# Editing a helical minibinder against a bacterial nucleotidyltransferase

The binder covered a mixed surface of a bacterial nucleotidyltransferase, comprising the hydrophobic beginning of a helix, strands bearing acidic side chains, and an adjoining loop. The starting design, a 79-residue minibinder, met this surface mainly with its first and third helices. All structures and outcomes here were computed, each verdict resting on a predicted interface rather than a laboratory measurement.

Target sequence: MKRQEVLHTLVQHRHELAEMKVRSLAIFGSVARDEAVASSDVDVLVEFDEQAQVGLFHLIGVKQYLENLLHCTVDLGTPDTLREPIRTQALKESIRVA

Starting binder sequence: SFFLNYVDAFVKWFKRQVKKIKELAEDEEDKKELEAIIKKKKEAMAILDKLSEKEADKIFWEIYKEIRWLRKDVEAKNQ

Here is the predicted structure of the unmutated complex.
Amino acid sequence: MKRQEVLHTLVQHRHELAEMKVRSLAIFGSVARDEAVASSDVDVLVEFDEQAQVGLFHLIGVKQYLENLLHCTVDLGTPDTLREPIRTQALKESIRVA
Amino acid sequence: SFFLNYVDAFVKWFKRQVKKIKELAEDEEDKKELEAIIKKKKEAMAILDKLSEKEADKIFWEIYKEIRWLRKDVEAKNQ
Repeated sequence: MKRQEVLHTLVQHRHELAEMKVRSLAIFGSVARDEAVASSDVDVLVEFDEQAQVGLFHLIGVKQYLENLLHCTVDLGTPDTLREPIRTQALKESIRVA
Repeated sequence: SFFLNYVDAFVKWFKRQVKKIKELAEDEEDKKELEAIIKKKKEAMAILDKLSEKEADKIFWEIYKEIRWLRKDVEAKNQ
């Protein structure tokens, strides 16, 4: 899926993402570099509202919503779930949607 | 029922991560780490019926982080 198609779709659904307690959302990896192929995962970083106290099962719900929306496999995590050196590279190349 | 549906989704996702790591991992250290994570998941599943939803969520969150870290590390070594 092309970078601009992913970004446009996510911006269009930002209100639903906010209802799921998503404070911010960004893409990174091959989609963000506009190098993705048909089989590529969409790499997504999410931050939830500070007081939301969301867990894994809420994260899975957001992941499933995004996969249905984008018709692609989504690799969803929070910035604190990445380790170096990948964390620095992901944050540097990330493109914020909301 | 929400709880069981999410556990099923996690199990399916976990199996996909294991498959991907096995296809890409070359280091014995990474293979040993994968086996340790698989053991943790098996132990969590074995006591699932004795856990509250909050307890299960916390345990599976840690397993999610561990296998996702390993998969990302293994993928980076193969780029």

Each variant was compared with the parent sequence, the best design up to that point. Edits came in pairs, so explanations involving either edit alone are inferences. Residues belong to the binder unless assigned to the target.

## Y6W and K72I

Y6, in helix 1, lay against target F57, while K72, in helix 3, formed salt bridges with target D43 and D75. Y6W with K72I was expected to hurt badly. W6 spread across target L56, F57 and I60, and I72 reached target I86, but these hydrophobic contacts apparently could not replace the two salt bridges.

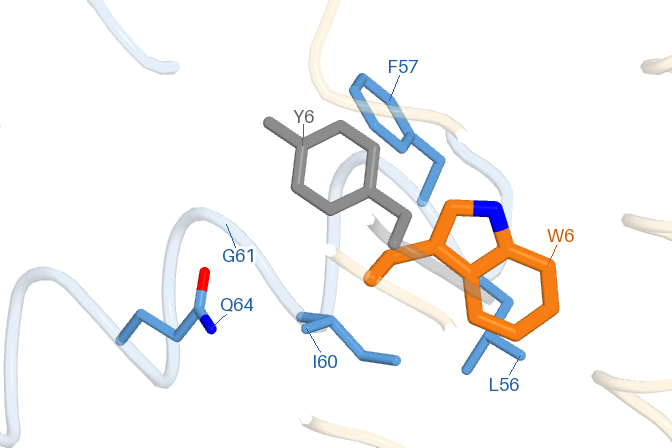
Y6W beside target L56, F57 and I60, with the old side chain gray, the new one orange and target residues blue. These views use one predicted model apiece and draw its polar contacts as dashes; the text goes by what most predictions agree on, which may be fewer bonds.

## Y6L and D57R

Y6L changed the same tyrosine, and D57R replaced a helix 3 aspartate that rested on target G55, L56 and F57 and hydrogen-bonded to the backbone of the latter two. The model rated this variant far less likely to bind and could not place it reliably. Exposed backbone NH groups at the start of a helix suit a carboxylate, which arginine probably could not imitate.

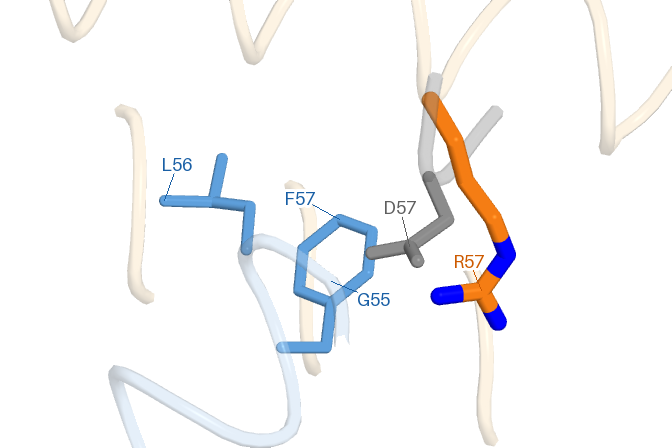
D57R beside target G55, L56 and F57.

## K20S and A56Y

K20, in helix 1, paired with target D41, and A56, in helix 3, only grazed target F57. K20S with A56Y was expected to make little difference. S20 had no lasting contact and Y56 remained peripheral, suggesting that this salt bridge contributed little.

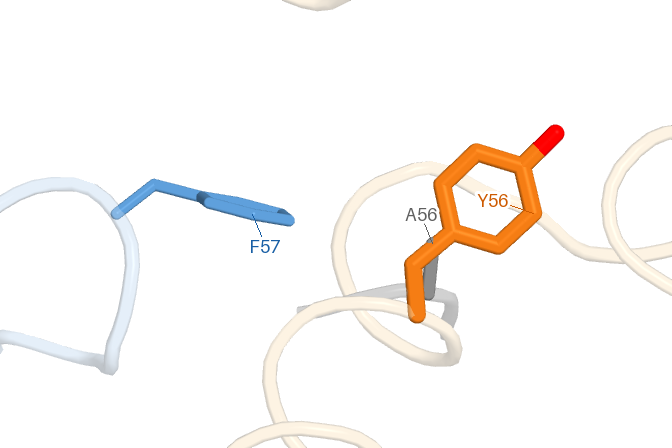
A56Y near target F57.

## K65E and W69Q

Both helix 3 residues touched target T81, and W69 also covered target L82 and R83. Together, K65E and W69Q made binding much less likely, by the model. E65 hydrogen-bonded to target T81 and Q69 to the backbone of target R83, but losing the aromatic ring and placing an acid near target D80 may have cost more.

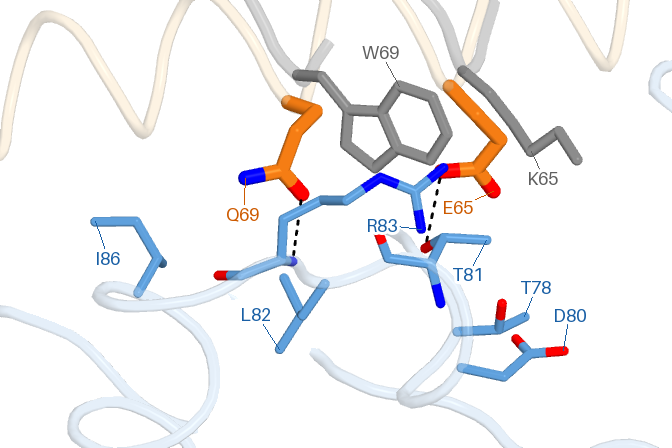
W69Q and K65E among target D80, T81, L82 and R83.

## K20E and Y64A

K20E reversed the charge facing target D41. Y64A removed a helix 3 ring that lay on target L56 and L59 and hydrogen-bonded to the backbone of target L76. The pair was expected to hurt severely, and no dependable pose emerged. Alanine could supply neither tyrosine interaction, and repulsion at position 20 may have compounded the loss.

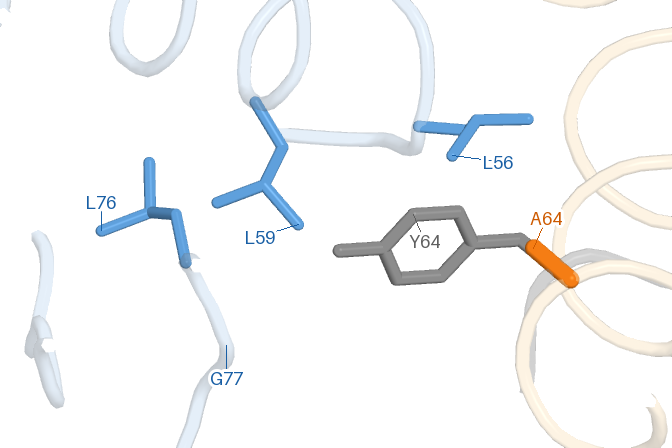
Y64A beside target L56, L59 and L76.

## R16S and K20L

In helix 1, R16 sat near the like-charged target K63, and K20 bridged to target D41. After R16S and K20L, the modelled likelihood of binding was about unchanged. Neither replacement held a contact, so this edge seemed tolerant, or relief from repulsion offset the lost bridge.

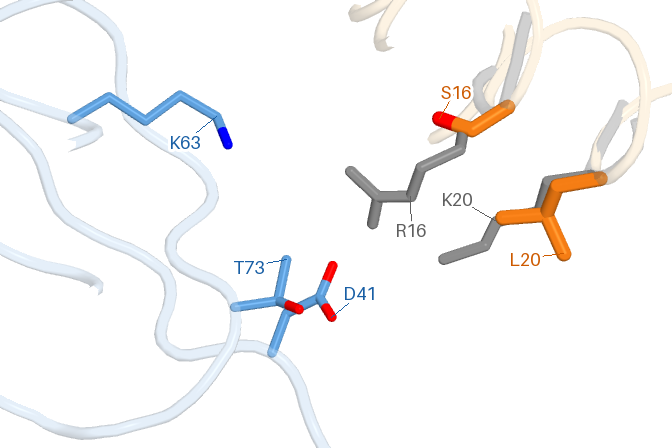
R16S and K20L near target D41, K63 and T73.

## W61H and R71V

In helix 3, W61 contacted target L56, L59 and T81, and R71 paired with target D75. W61H with R71V was expected to help, and the variant became the parent sequence. H61 touched target G55 and L56, while V71 made no stable contact. K65 gained a salt bridge to target D80 and R68 settled against target G77 and T81, so the smaller residues may have let their neighbours fit better.

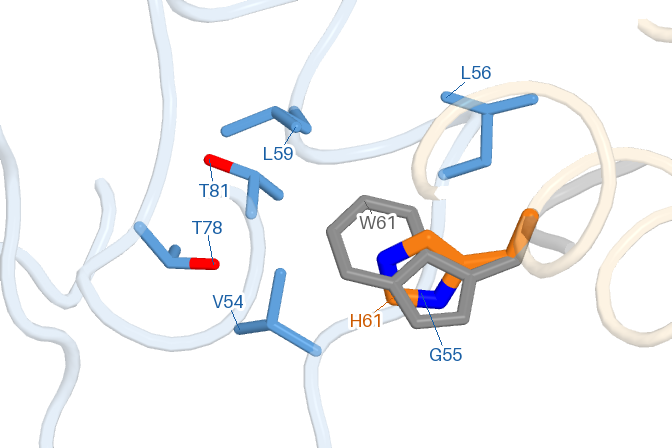
W61H among target G55, L56, L59 and T81.

## D57E and W69Y

D57 bonded to the start of the target helix, while W69 now bonded to the backbone of target D80 and covered target T81, L82 and R83. By the model, D57E with W69Y was more likely to bind, and both edits were carried forward. Each replacement preserved those contacts, and F60 newly met target F57. A subtle improvement in fit was plausible, though the contacts did not establish it.

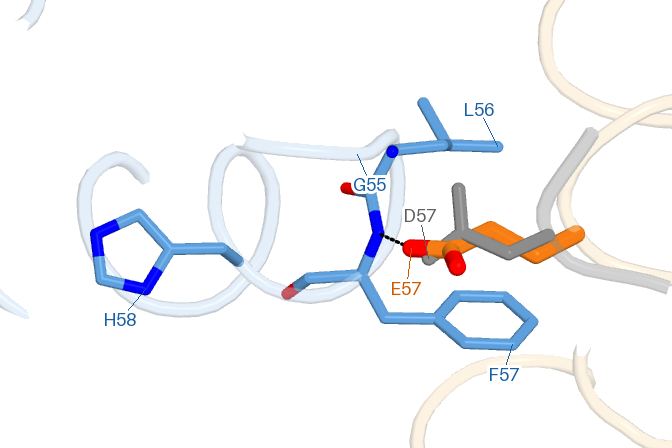
D57E beside target G55, L56, F57 and H58.

## R68P and D73E

R68 paired with target D75 and hydrogen-bonded to target T81, while D73, further along helix 3, paired with target R83. The model expected R68P with D73E to hurt greatly and found no convincing arrangement. Proline, which lacks the backbone NH a helix needs, was a likelier cause than the conservative acid exchange.

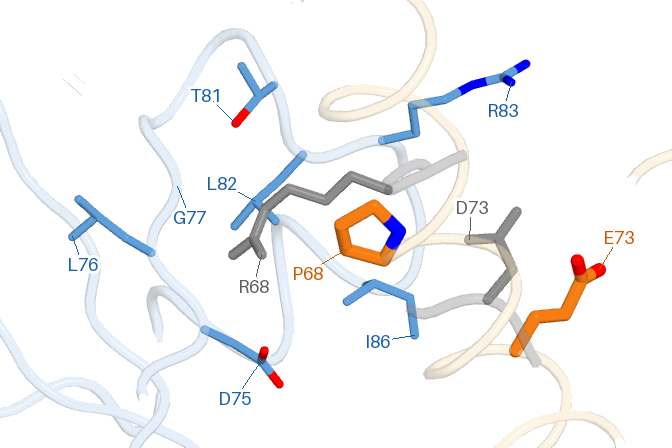
R68P and D73E near target D75, T81 and R83.

## K20R and D73L

K20R and D73L altered the partners of target D41 and R83, respectively. This variant was far less likely to bind, according to the model. R20 lost its contact and L73 reached target P85 and I86, while E33 lost a bridge to target R83 and both Y64 and R68 stopped packing against target T81. These wider losses may have mattered, but their cause was unclear.

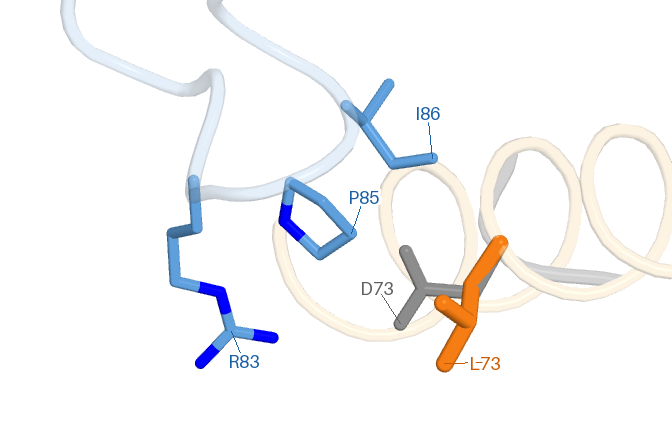
D73L beside target R83, P85 and I86.

## R16L and E57R

R16 now bridged to target D41 and touched target T73, while E57 held the backbone of target L56 and F57. R16L with E57R was expected to do considerable harm. The pose was uncertain, and since removing R16 had been tolerated earlier, suspicion fell on the arginine at position 57.

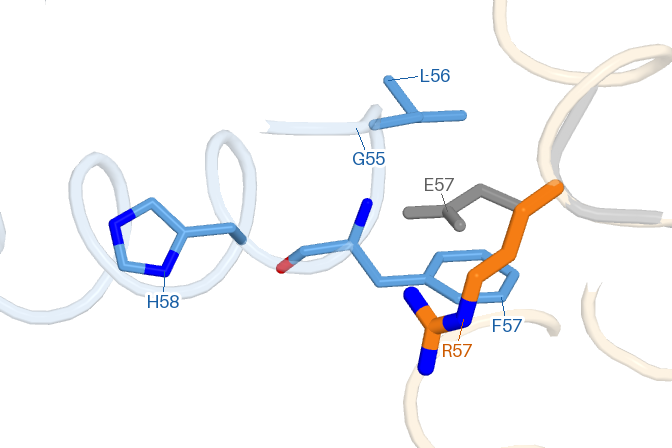
E57R, overlaid on the parent sequence's pose, beside target G55, L56 and F57.

## F3M and E57R

F3M replaced a helix 1 ring resting on target F57, and E57R again replaced the backbone-bonding glutamate. Binding became much less likely in the model, with no reliable pose. Arginine at position 57 had now accompanied this result with three different partner edits, strongly suggesting a need for the carboxylate.

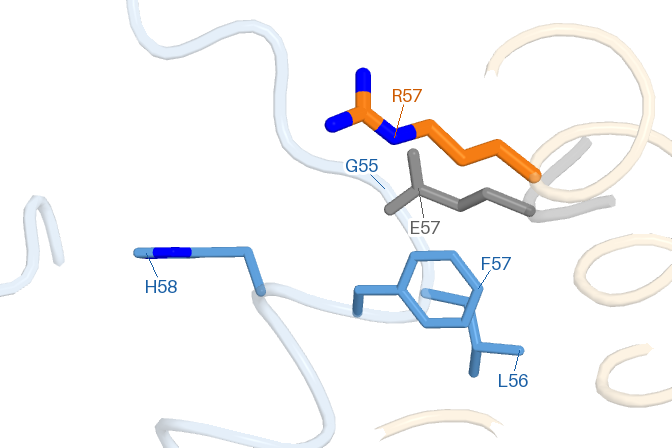
E57R beside target G55, L56, F57 and H58.

## R68F and K72H

R68 and K72 both paired with target D75, and also engaged target T81 and D43, respectively. R68F with K72H was expected to hurt. F68 packed broadly against target F28, D75, L76, G77, T81 and L82, while H72 touched target F28 and D43. Neither formed a salt bridge, which probably left the target's acids poorly compensated.

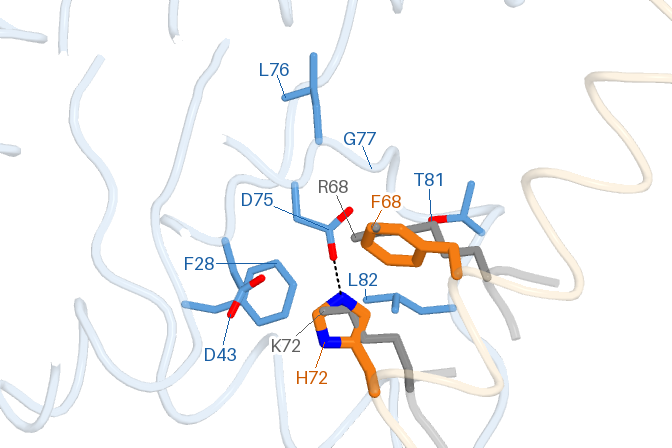
R68F and K72H among target F28, D43, D75 and L82.

## Y6D and W13I

In helix 1, Y6 lay on target F57 and I60, and W13 only brushed target K63. The model found Y6D with W13I more likely to bind, making this the new parent sequence. D6 still touched target F57, and I13 packed against target I60 and K63. The branched isoleucine may have fitted the target helix better, and a ring at position 6 appeared dispensable.

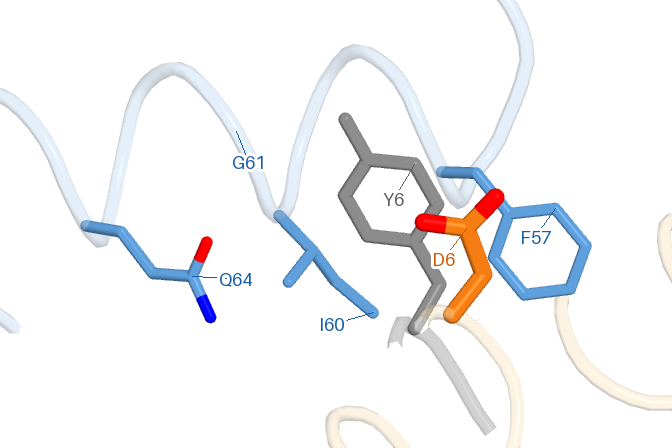
Y6D beside target F57, I60 and Q64.

## E33L and K65E

E33, in helix 2, paired with target R83, while K65 paired with target D80 and touched target T81. E33L with K65E was expected to hurt substantially. Both salt bridges disappeared, as did that between D73 and target R83. E65 still touched target T81, but repulsion from target D80 would fit both variants containing this edit.

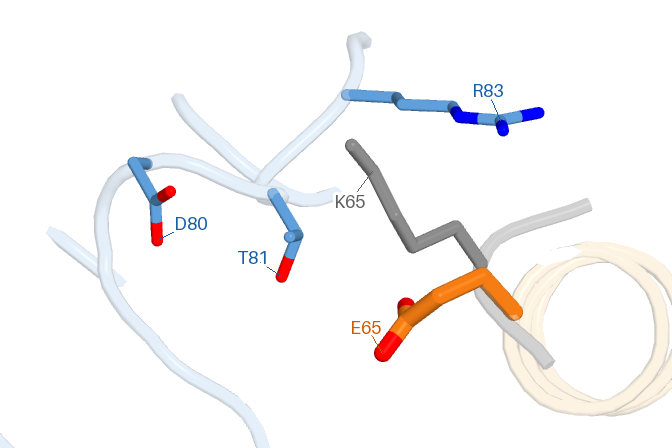
K65E beside target D80, T81 and R83.

## A9I and I13L

A9, in helix 1, skimmed target I60 and Q64, while I13 lay against target I60 and K63. A9I with I13L left the binder far less likely to bind, by the model. I9 added little, L13 retained only target K63, and F60 lost target F57. Side-chain shape seemed important, although these modest changes did not fully explain so large an effect.

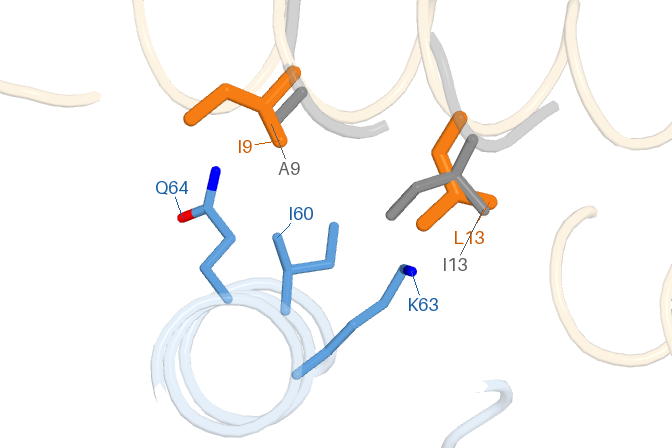
I13L and A9I beside target I60, K63 and Q64.

## R68F and D73L

R68 engaged target D75, G77 and T81, and D73 paired with target R83. Combining R68F and D73L was expected to help, and both entered the parent sequence. F68 lay across target D75, L76, G77, T81 and L82, L73 met target I86, and K20 gained a bridge to target D75. Each edit had previously appeared in a poorer variant. Here the hydrophobic packing may have paid off because K20 and K72 remained to balance the target's acids.

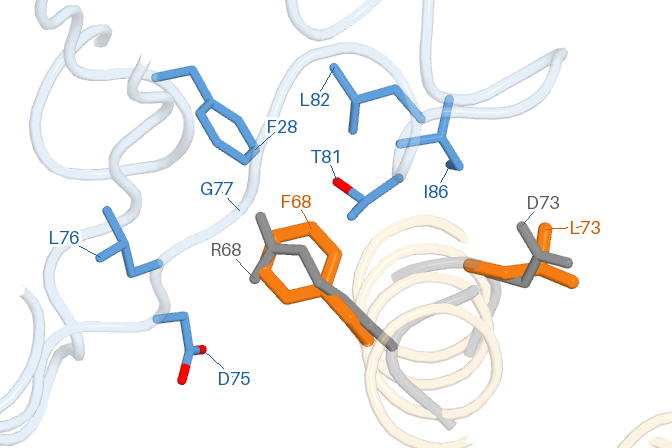
R68F and D73L among target D75, L76, L82 and I86.

## I13Y and F60Y

I13 contacted target I60 and K63, and F60, in helix 3, rested on target F57. With I13Y and F60Y, the model judged binding less likely. Y13 kept only target K63, and Y60 scarcely reached target L56 and F57, suggesting that the larger, more polar side chains fitted this hydrophobic patch poorly.

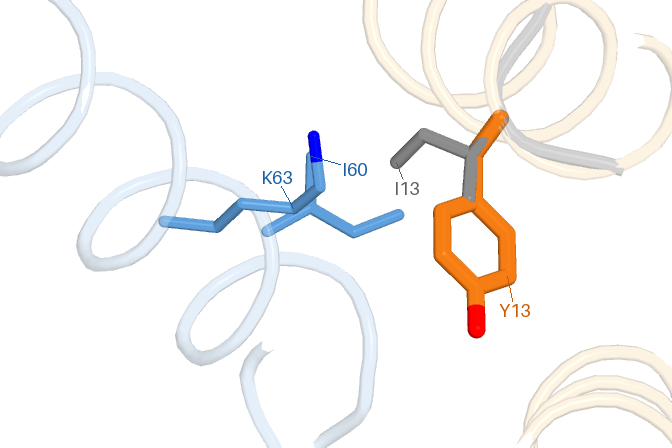
I13Y beside target I60 and K63.

## Y64I and K72A

Y64 engaged target L56, L59 and the backbone of target L76, while K72 bridged target D43 and D75. Y64I with K72A was expected to hurt heavily, and the binder could not be positioned with confidence. The edits removed both a hydrogen-bonding ring and a charge, and either loss could have been responsible.

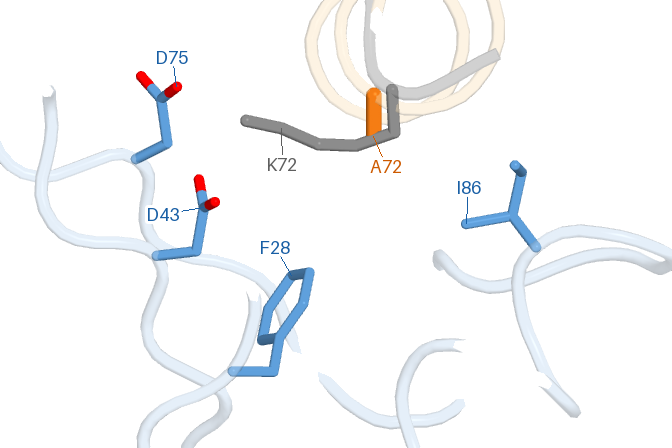
K72A, overlaid on the parent sequence's pose, near target F28, D43 and D75.

## The resulting design

The best design carried Y6D, W13I, D57E, W61H, R68F, W69Y, R71V and D73L. By the model, it was far more likely to bind than the starting design, and its interface was confidently predicted.

Final binder sequence: SFFLNDVDAFVKIFKRQVKKIKELAEDEEDKKELEAIIKKKKEAMAILDKLSEKEAEKIFHEIYKEIFYLVKLVEAKNQ

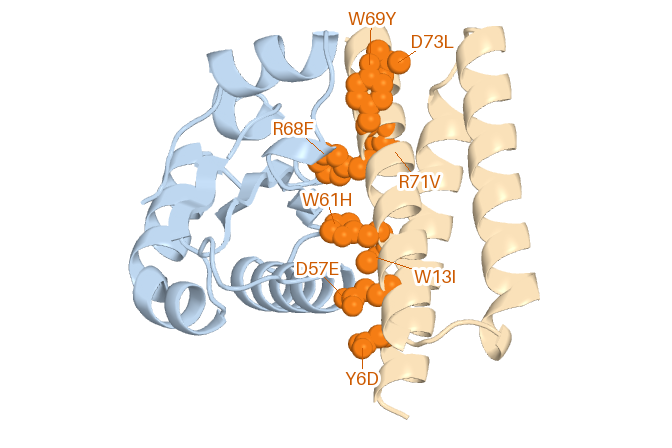
The final complex, with the target pale blue, the binder pale orange and side chains differing from the start as orange spheres.

## What the predictions favored

Helix 3 carried most of the interface. The predictions favored a carboxylate at position 57 for the backbone of target L56 and F57, tyrosine at 64 for target L56, L59 and L76, and lysines at 65 and 72 for target D80 and the target D43/D75 pair. With those lysines present, they favored aromatic residues at 68 and 69 and leucine at 73 along the target stretch from D75 to I86. Phenylalanines at 3, 10 and 60, histidine at 61 and isoleucine at 13 covered the target's hydrophobic helix, while positions 16 and 20 tolerated some neutral replacements.

Although no edit was tested alone, the predictions argued against arginine at 57, glutamate at 65, proline at 68, replacing Y64 or K72, and exchanging I13 for leucine or tyrosine.